# Refining a minibinder against an Actinomycetes SDR family oxidoreductase

Target oxidoreductase: MARPTSLADATDEDLERHFAINTRPVFRALKEAALHMRHGGRVVVISSGATVVAHPGAGLYAAGKAAAEQLARAATHELGPRGITVNSVLPGATRTDALQAQMPADVAASIRSQTPLGRLGEPADIASVVAFLVSDEGAWINGQSIHASGGLF

Starting 68-residue binder: MSEKYYVLKMKIFIIKDKEKKVAIILIDVEILAKDEEDAIRKAYDVLSKKLRERGISIDEYEAKAYPV

Co-folded model of the target and the binder:
């Protein structure tokens, strides 16, 4: 997983690694869906709030995630005739900040105060959205980048 | 054993009629866990439960977790 790296310190290899880790798997999944997925199928990709809110050192990570989101959006136009939906889910505050091995209490408090719903997200909060999107009830949501963030972004 | 954050990457397949995929889910999240196996188990259990509430079962998955 990529650590925060300033643009001044980033190398071509860092850029390539971020795309290999965060973009290529989504491209491959979308290609698999295009070739093999059943009519009425679903693709759900977990992205990141980093594509919405910029942070120092997170540019390459965010770029890879944003590229994946755009691939997903484009795929809807190719897969839609088969009733296949493709959506990205952008979770709220996560501990993806590589400067922190464990979320400090003051960071957690800051996130809670900035989040309209007043708490950190839990895995179940995201899982519920994913399960809905995969179900038959999710059939009309397509090509979206859904903020599952408690309103943080 | 103390917990730490892991970056969990998981690819989940829901398959009908033996070979036809009806869903692909790409999970990429941070999760608080004791080790890699614990991180994978926690994420799988949470998602599997939510899917089962809608009558959906996970058929295959691949997963790895890395300490942050």
């Amino acid at each position: 997983m990529a650590r925060p790296t300033s643009l001044a310190d980033a190398t071509d290899e860092d850029l390539e690694r971020h795309f290999a880790i965060n973009t290529r798997p989504v491209f491959r999944a979308l290609k698999e869906a295009a070739l093999h997925m059943r009519h009425g199928g679903r693709v759900v990709v977990i992205s990141s709030g980093a594509t919405v809110v910029a942070h120092p050192g997170a540019g390459l990570y965010a770029a890879g995630k944003a590229a994946a989101e755009q691939l997903a959006r484009a795929a809807t136009h190719e897969l839609g005739p088969r009733g296949i939906t493709v959506n990205s889910v952008l979770p709220g505050a996560t501990r993806t900040d590589a400067l922190q091995a464990q979320m400090p209490a003051d960071v957690a408090a800051s996130i809670r105060s900035q989040t309209p719903l007043g708490r950190l997200g839990e895995p179940a909060d995201i899982a519920s959205v994913v399960a809905f999107l995969v179900s038959d009830e999710g059939a009309w949501i397509n090509g979206q980048s859904i903020h599952a963030s408690g309103g943080l972004f | 054993m103390s917990e730490k954050y892991y970056v969990l990457k998981m690819k989940i397949f829901i398959i009908k009629d033996k070979e036809k995929k009806v869903a692909i889910i790409l999970i990429d999240v941070e999760i608080l866990a004791k080790d890699e196996e614990d991180a994978i188990r926690k994420a799988y259990d949470v998602l599997s439960k939510k899917l089962r509430e809608r009558g959906i079962s996970i058929d295959e998955y691949e997963a790895k977790a890395y300490p942050v």

The binder's second strand pairs with the target strand spanning R42 to I46. On one side, binder helix 1 rests on the target surface from P123 to E137. On the other, binder strand 1 faces the target helix bearing N22 and E32. Every structure and binding outcome here is a computed prediction, not a measurement.

Each round mutates the current lead, the best binder so far, and is compared with it.

## The strand ends and the helix face

Round 1 combines E30R and L47R, and predicted affinity falls. Binder position 30, on strand 2, loses most of its contact with target T96. On helix 1, L47 lies against target A127 and V130, whereas arginine only grazes A127. A charged side chain probably suits that nonpolar patch poorly, though either mutation could be responsible. The starting design remains the lead.

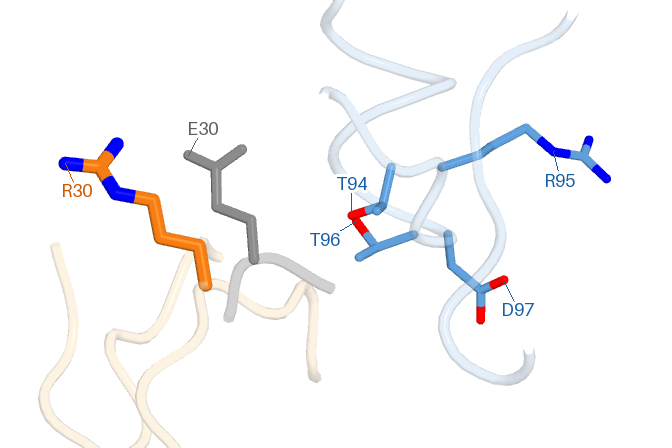
E30R beside target T94, R95, T96 and D97, with the old side chain gray, the new one orange and target residues blue. Here and below, any dashes link polar atoms that lie close in one sampled model; some don't hold up in repeat predictions, and the text doesn't count them.

Round 2 pairs Y5L with E30P, and predicted affinity rises. On strand 1, leucine contacts target Q100 where tyrosine touched R95. Proline keeps the contact with target T96 and adds Q100, while binder L32 gains target L99. Compact nonpolar side chains may fit this corner better, but their contributions are not separated. This design becomes the current lead.

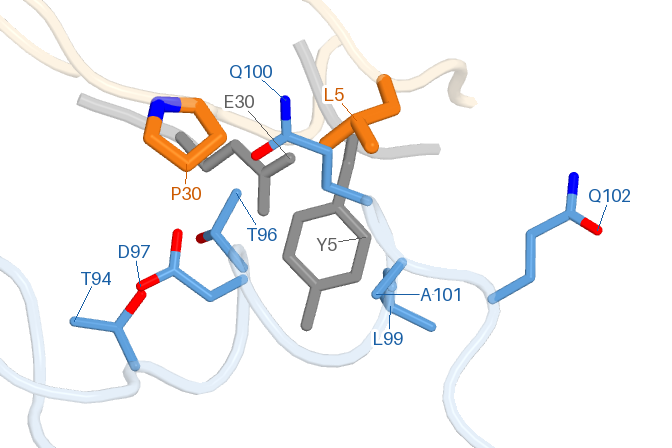
E30P and Y5L with target T96, D97, L99, Q100 and their neighbors.

With K21R, L47A and Y66R, round 3 is far less likely to bind, by the model. Binder K21, on strand 2, has a salt bridge to target E32 and a backbone hydrogen bond to R38. Arginine keeps neither, and the binder shifts position. Alanine at 47 loses target A127 and V130, again suggesting that leucine is useful there. Position 66, on strand 3, makes no consistent contact either way. All three mutations are dropped.

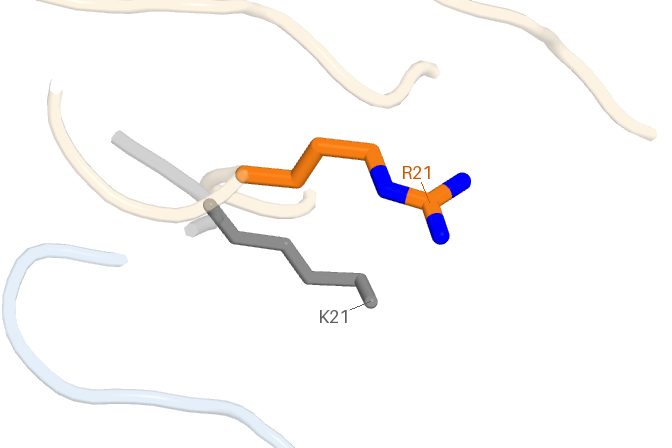
K21R, with the old binder overlaid on the new pose.

Round 4 tests R54N alone, which underperforms in silico and is discarded. On helix 1, R54 lies across target A131 and F132 and forms a salt bridge with E137. The shorter asparagine merely brushes A131 and S135, so the cost could come from lost packing, lost charge pairing or both.

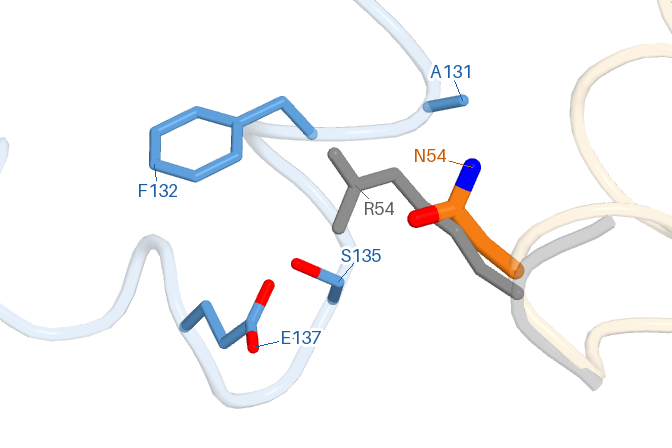
R54N near target A131, F132, S135 and E137.

## The paired strands and their flanks

In round 5, K9R and I24G bring a steep decrease in predicted affinity. On strand 1, K9 touches target I21 and hydrogen-bonds to N22, while arginine only skims P25. On strand 2, I24 contacts target E32 and M37 and makes backbone hydrogen bonds to R42 and V44, all lost with glycine. Glycine has no side chain to bury and favors strands poorly, so it plausibly loosens the pairing, although K9R may contribute. The lead stands.

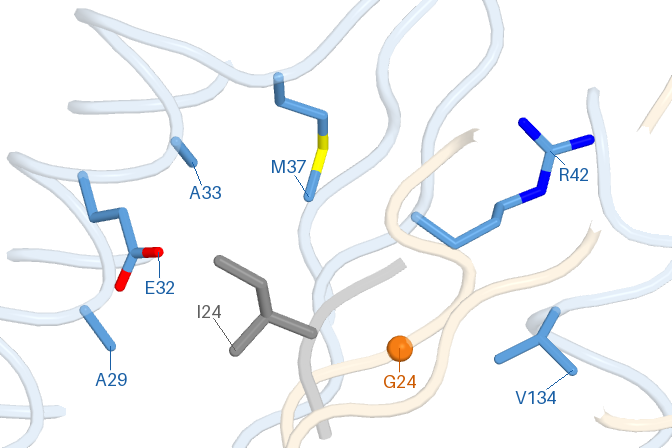
I24G among target A29, E32, A33, M37, R42 and V134.

Round 6 makes K11R, and predicted affinity holds about level. The lysine's salt bridge from strand 1 to target E32 disappears, and arginine finds no lasting partner. That bridge therefore appears dispensable, but with no gain the lead keeps K11.

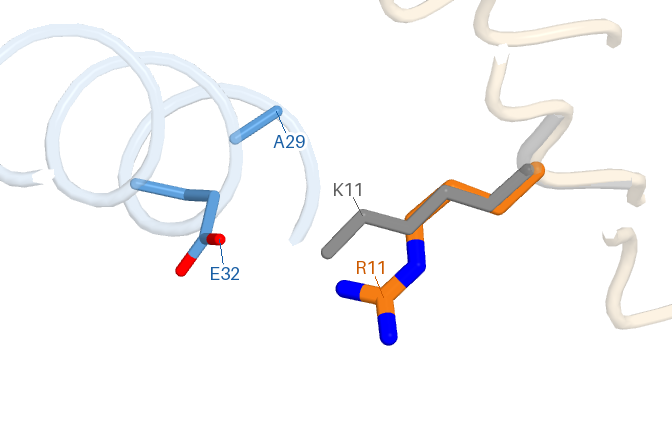
K11R near target A29 and E32.

L5T and R54Y together, in round 7, perform much like the current lead in silico. Threonine still touches target Q100. Tyrosine gives up the bridge to target E137 but covers A131, F132 and S135. Ring packing may compensate for the charge pair, unless the two mutations offset each other. The pair is not adopted.

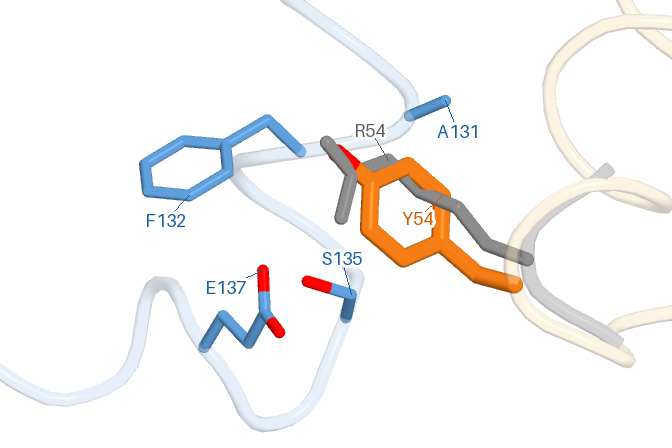
R54Y with target A131, F132, S135 and E137.

Round 8 introduces K21I, and predicted affinity increases. Isoleucine loses the salt bridge to target E32 but still lies against that residue, keeps the backbone bond to R38 and adds M37. Binder F13 also comes into contact with target E32. A branched, strand-favoring side chain beside methionine seems worth more here than the charge pair. K21I joins the lead.

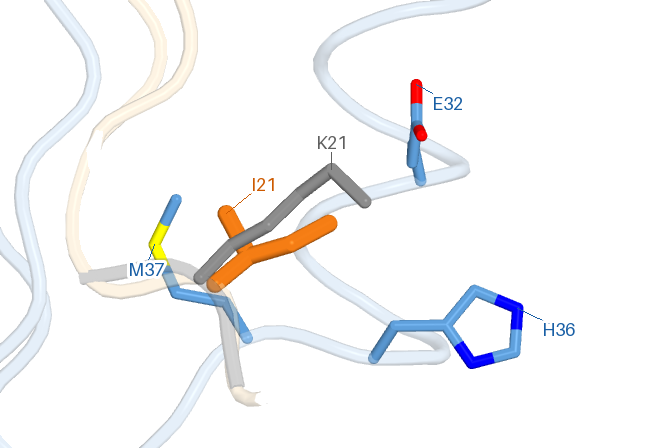
K21I beside target E32, H36 and M37.

Round 9 changes three consecutive strand 2 residues, A23Y, I24G and I25K, and predicted affinity falls sharply. Tyrosine retains little of alanine's contact with target R42, and glycine again loses the backbone bonds. I25 rests on target V130 and V134, but lysine meets A29 instead as the binder shifts. Bulk, flexibility and charge could each disturb the pairing, and none is carried forward.

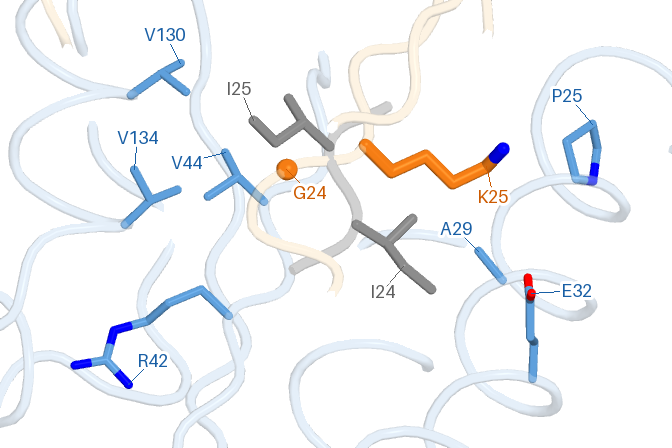
I24G and I25K with target A29, R42, V44, V130, V134 and nearby residues.

Round 10, with I31N and R54L, is much less likely to bind, by the model. In the lead, I31 on strand 2 hardly reaches target T96, while R54 engages A131, F132 and E137. The model cannot place the mutant with confidence, so there are no new contacts to explain the drop. The lead is unchanged.

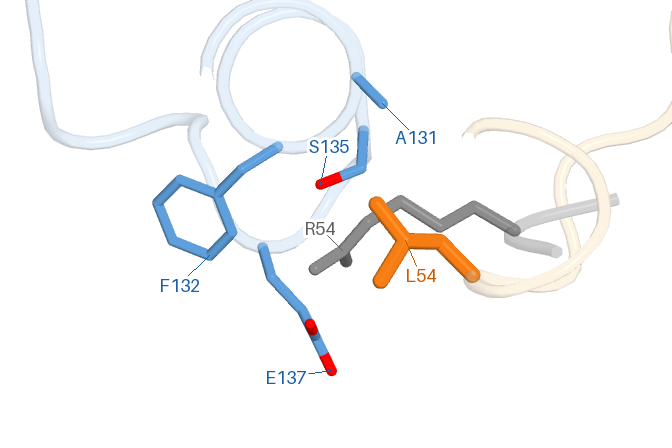
R54L and target A131, F132, S135 and E137.

## Strand 1 and the hydrophobic patch

Round 11 brings together V7R, F13Y and R54Y, and outperforms the current lead in silico. On strand 1, V7 has no stable contact in the lead, whereas arginine reaches target M1 and hydrogen-bonds to N22, despite lying near the positive K65. Binder K9 trades target N22 for the backbone of I21. Y13 keeps phenylalanine's contact with target E32 and adds a hydrogen bond through its hydroxyl. Y54 again exchanges the E137 bridge for contact with target S135, keeping A131 and F132.

Since R54Y brought no gain alongside L5T, the strand 1 hydrogen bonds may explain the improvement, but no variant isolates them. All three mutations enter the lead.

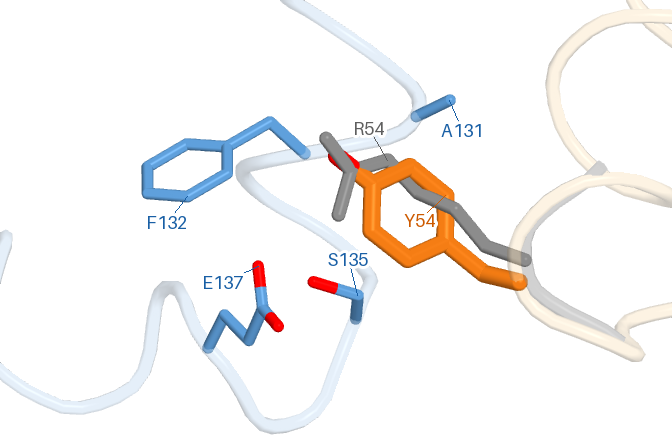
R54Y against target A131, F132, S135 and E137.

Predicted affinity decreases greatly in round 12, with I25E and Y54N. Glutamate, like lysine before it, leaves target V130 and V134 for A29 in a shifted pose. Asparagine keeps only target A131 of tyrosine's three partners. Position 25 seems to tolerate neither charge, though both tests include other mutations, and asparagine at 54 has already underperformed alone. Both are rejected.

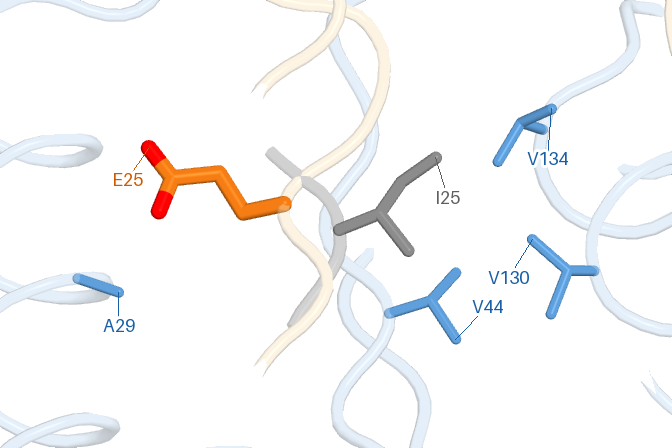
I25E with target A29, V44, V130 and V134.

## Strand 2 and the helix edge

Round 13 tries D28G, and predicted affinity falls a long way. The aspartate's salt bridge to target K65 vanishes, leaving glycine only faintly in contact. The binder moves, losing its R7 bond to target N22 and its D17 bridge to target R38. D28 may anchor the strand through its charge, or glycine may make the backbone too flexible. The lead retains D28.

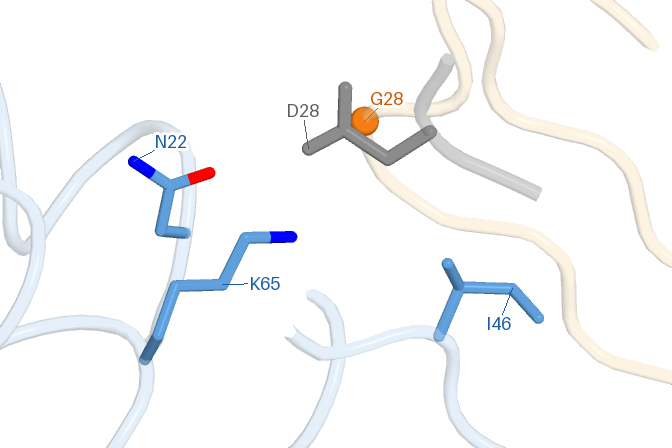
D28G near target N22, I46 and K65.

V46E, in round 14, leaves predicted affinity essentially unchanged. Glutamate on helix 1 touches target P123 and A124 just as valine does, perhaps because its carboxylate can stay in solvent. The lead keeps valine.

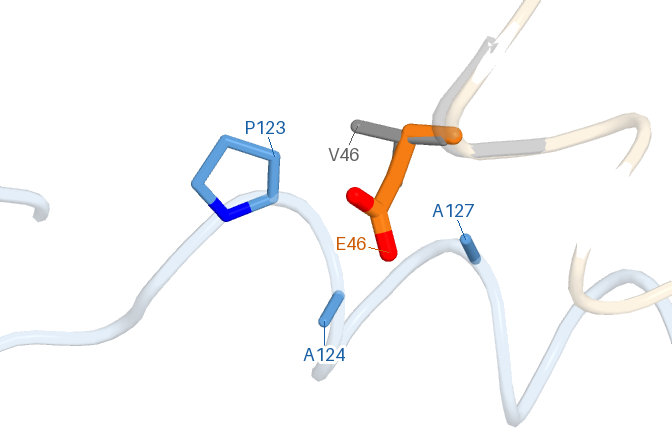
V46E beside target P123, A124 and A127.

Round 15 makes A23E, which underperforms badly in silico. Glutamate keeps alanine's contact with target R42 without forming a salt bridge. It also reaches target V134, which binder L51 no longer touches. A larger, charged group probably crowds this nonpolar spot, so A23 stays.

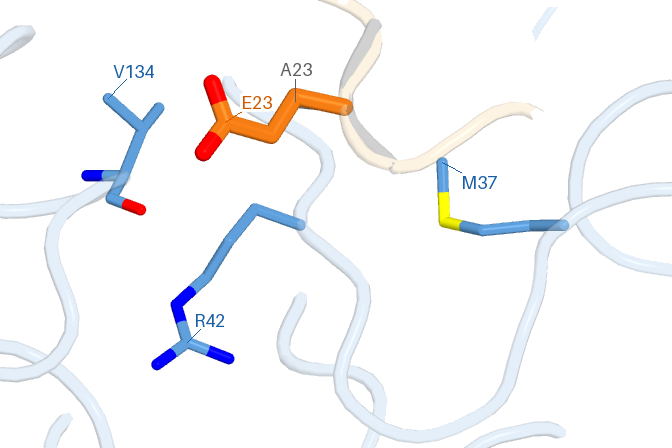
A23E with target M37, R42 and V134.

With I27V, round 16 is about as likely to bind as the lead, by the model. One carbon shorter, valine loses most of the contact with target I46, while binder L5 picks up target T96. The change appears tolerated but is not kept.

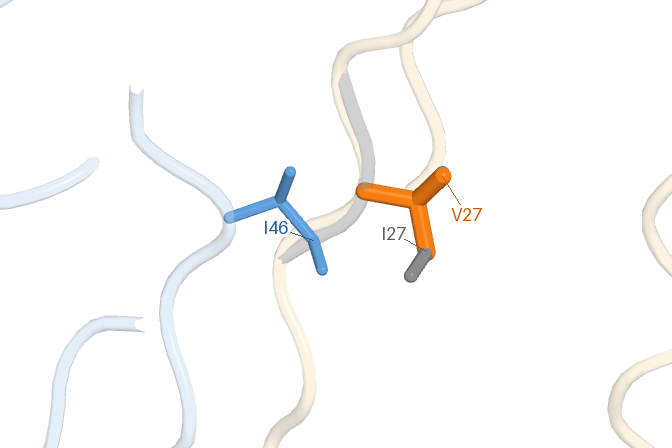
I27V beside target I46.

## The whole interface

The best design is the lead from round 11, carrying Y5L, V7R, F13Y, K21I, E30P and R54Y. Its predicted affinity is far above that of the start, and its interface is modelled with confidence.

Final binder: MSEKLYRLKMKIYIIKDKEKIVAIILIDVPILAKDEEDAIRKAYDVLSKKLREYGISIDEYEAKAYPV

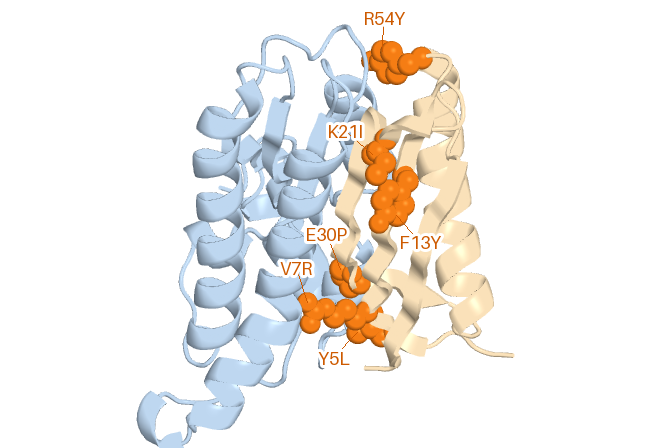
The final complex, with the target pale blue, the binder pale orange and side chains that differ from the start as orange spheres.

The predictions favor an intact strand 2, with binder positions 22, 24 and 26 backbone-bonded to target R42, V44 and I46. They prefer isoleucine at binder 21 and 24 against target M37, a small alanine at 23, and aspartate at 28 facing target K65. Target A127, V130, A131 and V134 are best covered by nonpolar binder residues I25, L47 and L51, with a long or aromatic side chain, arginine or tyrosine, at 54.

On the flanks, the model favors binder L5 and P30 near target T96 and Q100, and R7 and Y13 hydrogen-bonding to target N22 and E32, though these gains come in groups. Binder positions 11, 27 and 46 tolerate the substitutions tried. The predictions argue against glutamate at 23, asparagine at 54 and glycine at 28 and, on evidence from combined mutations, against glycine at 24, charge at 25, and arginine or alanine at 47.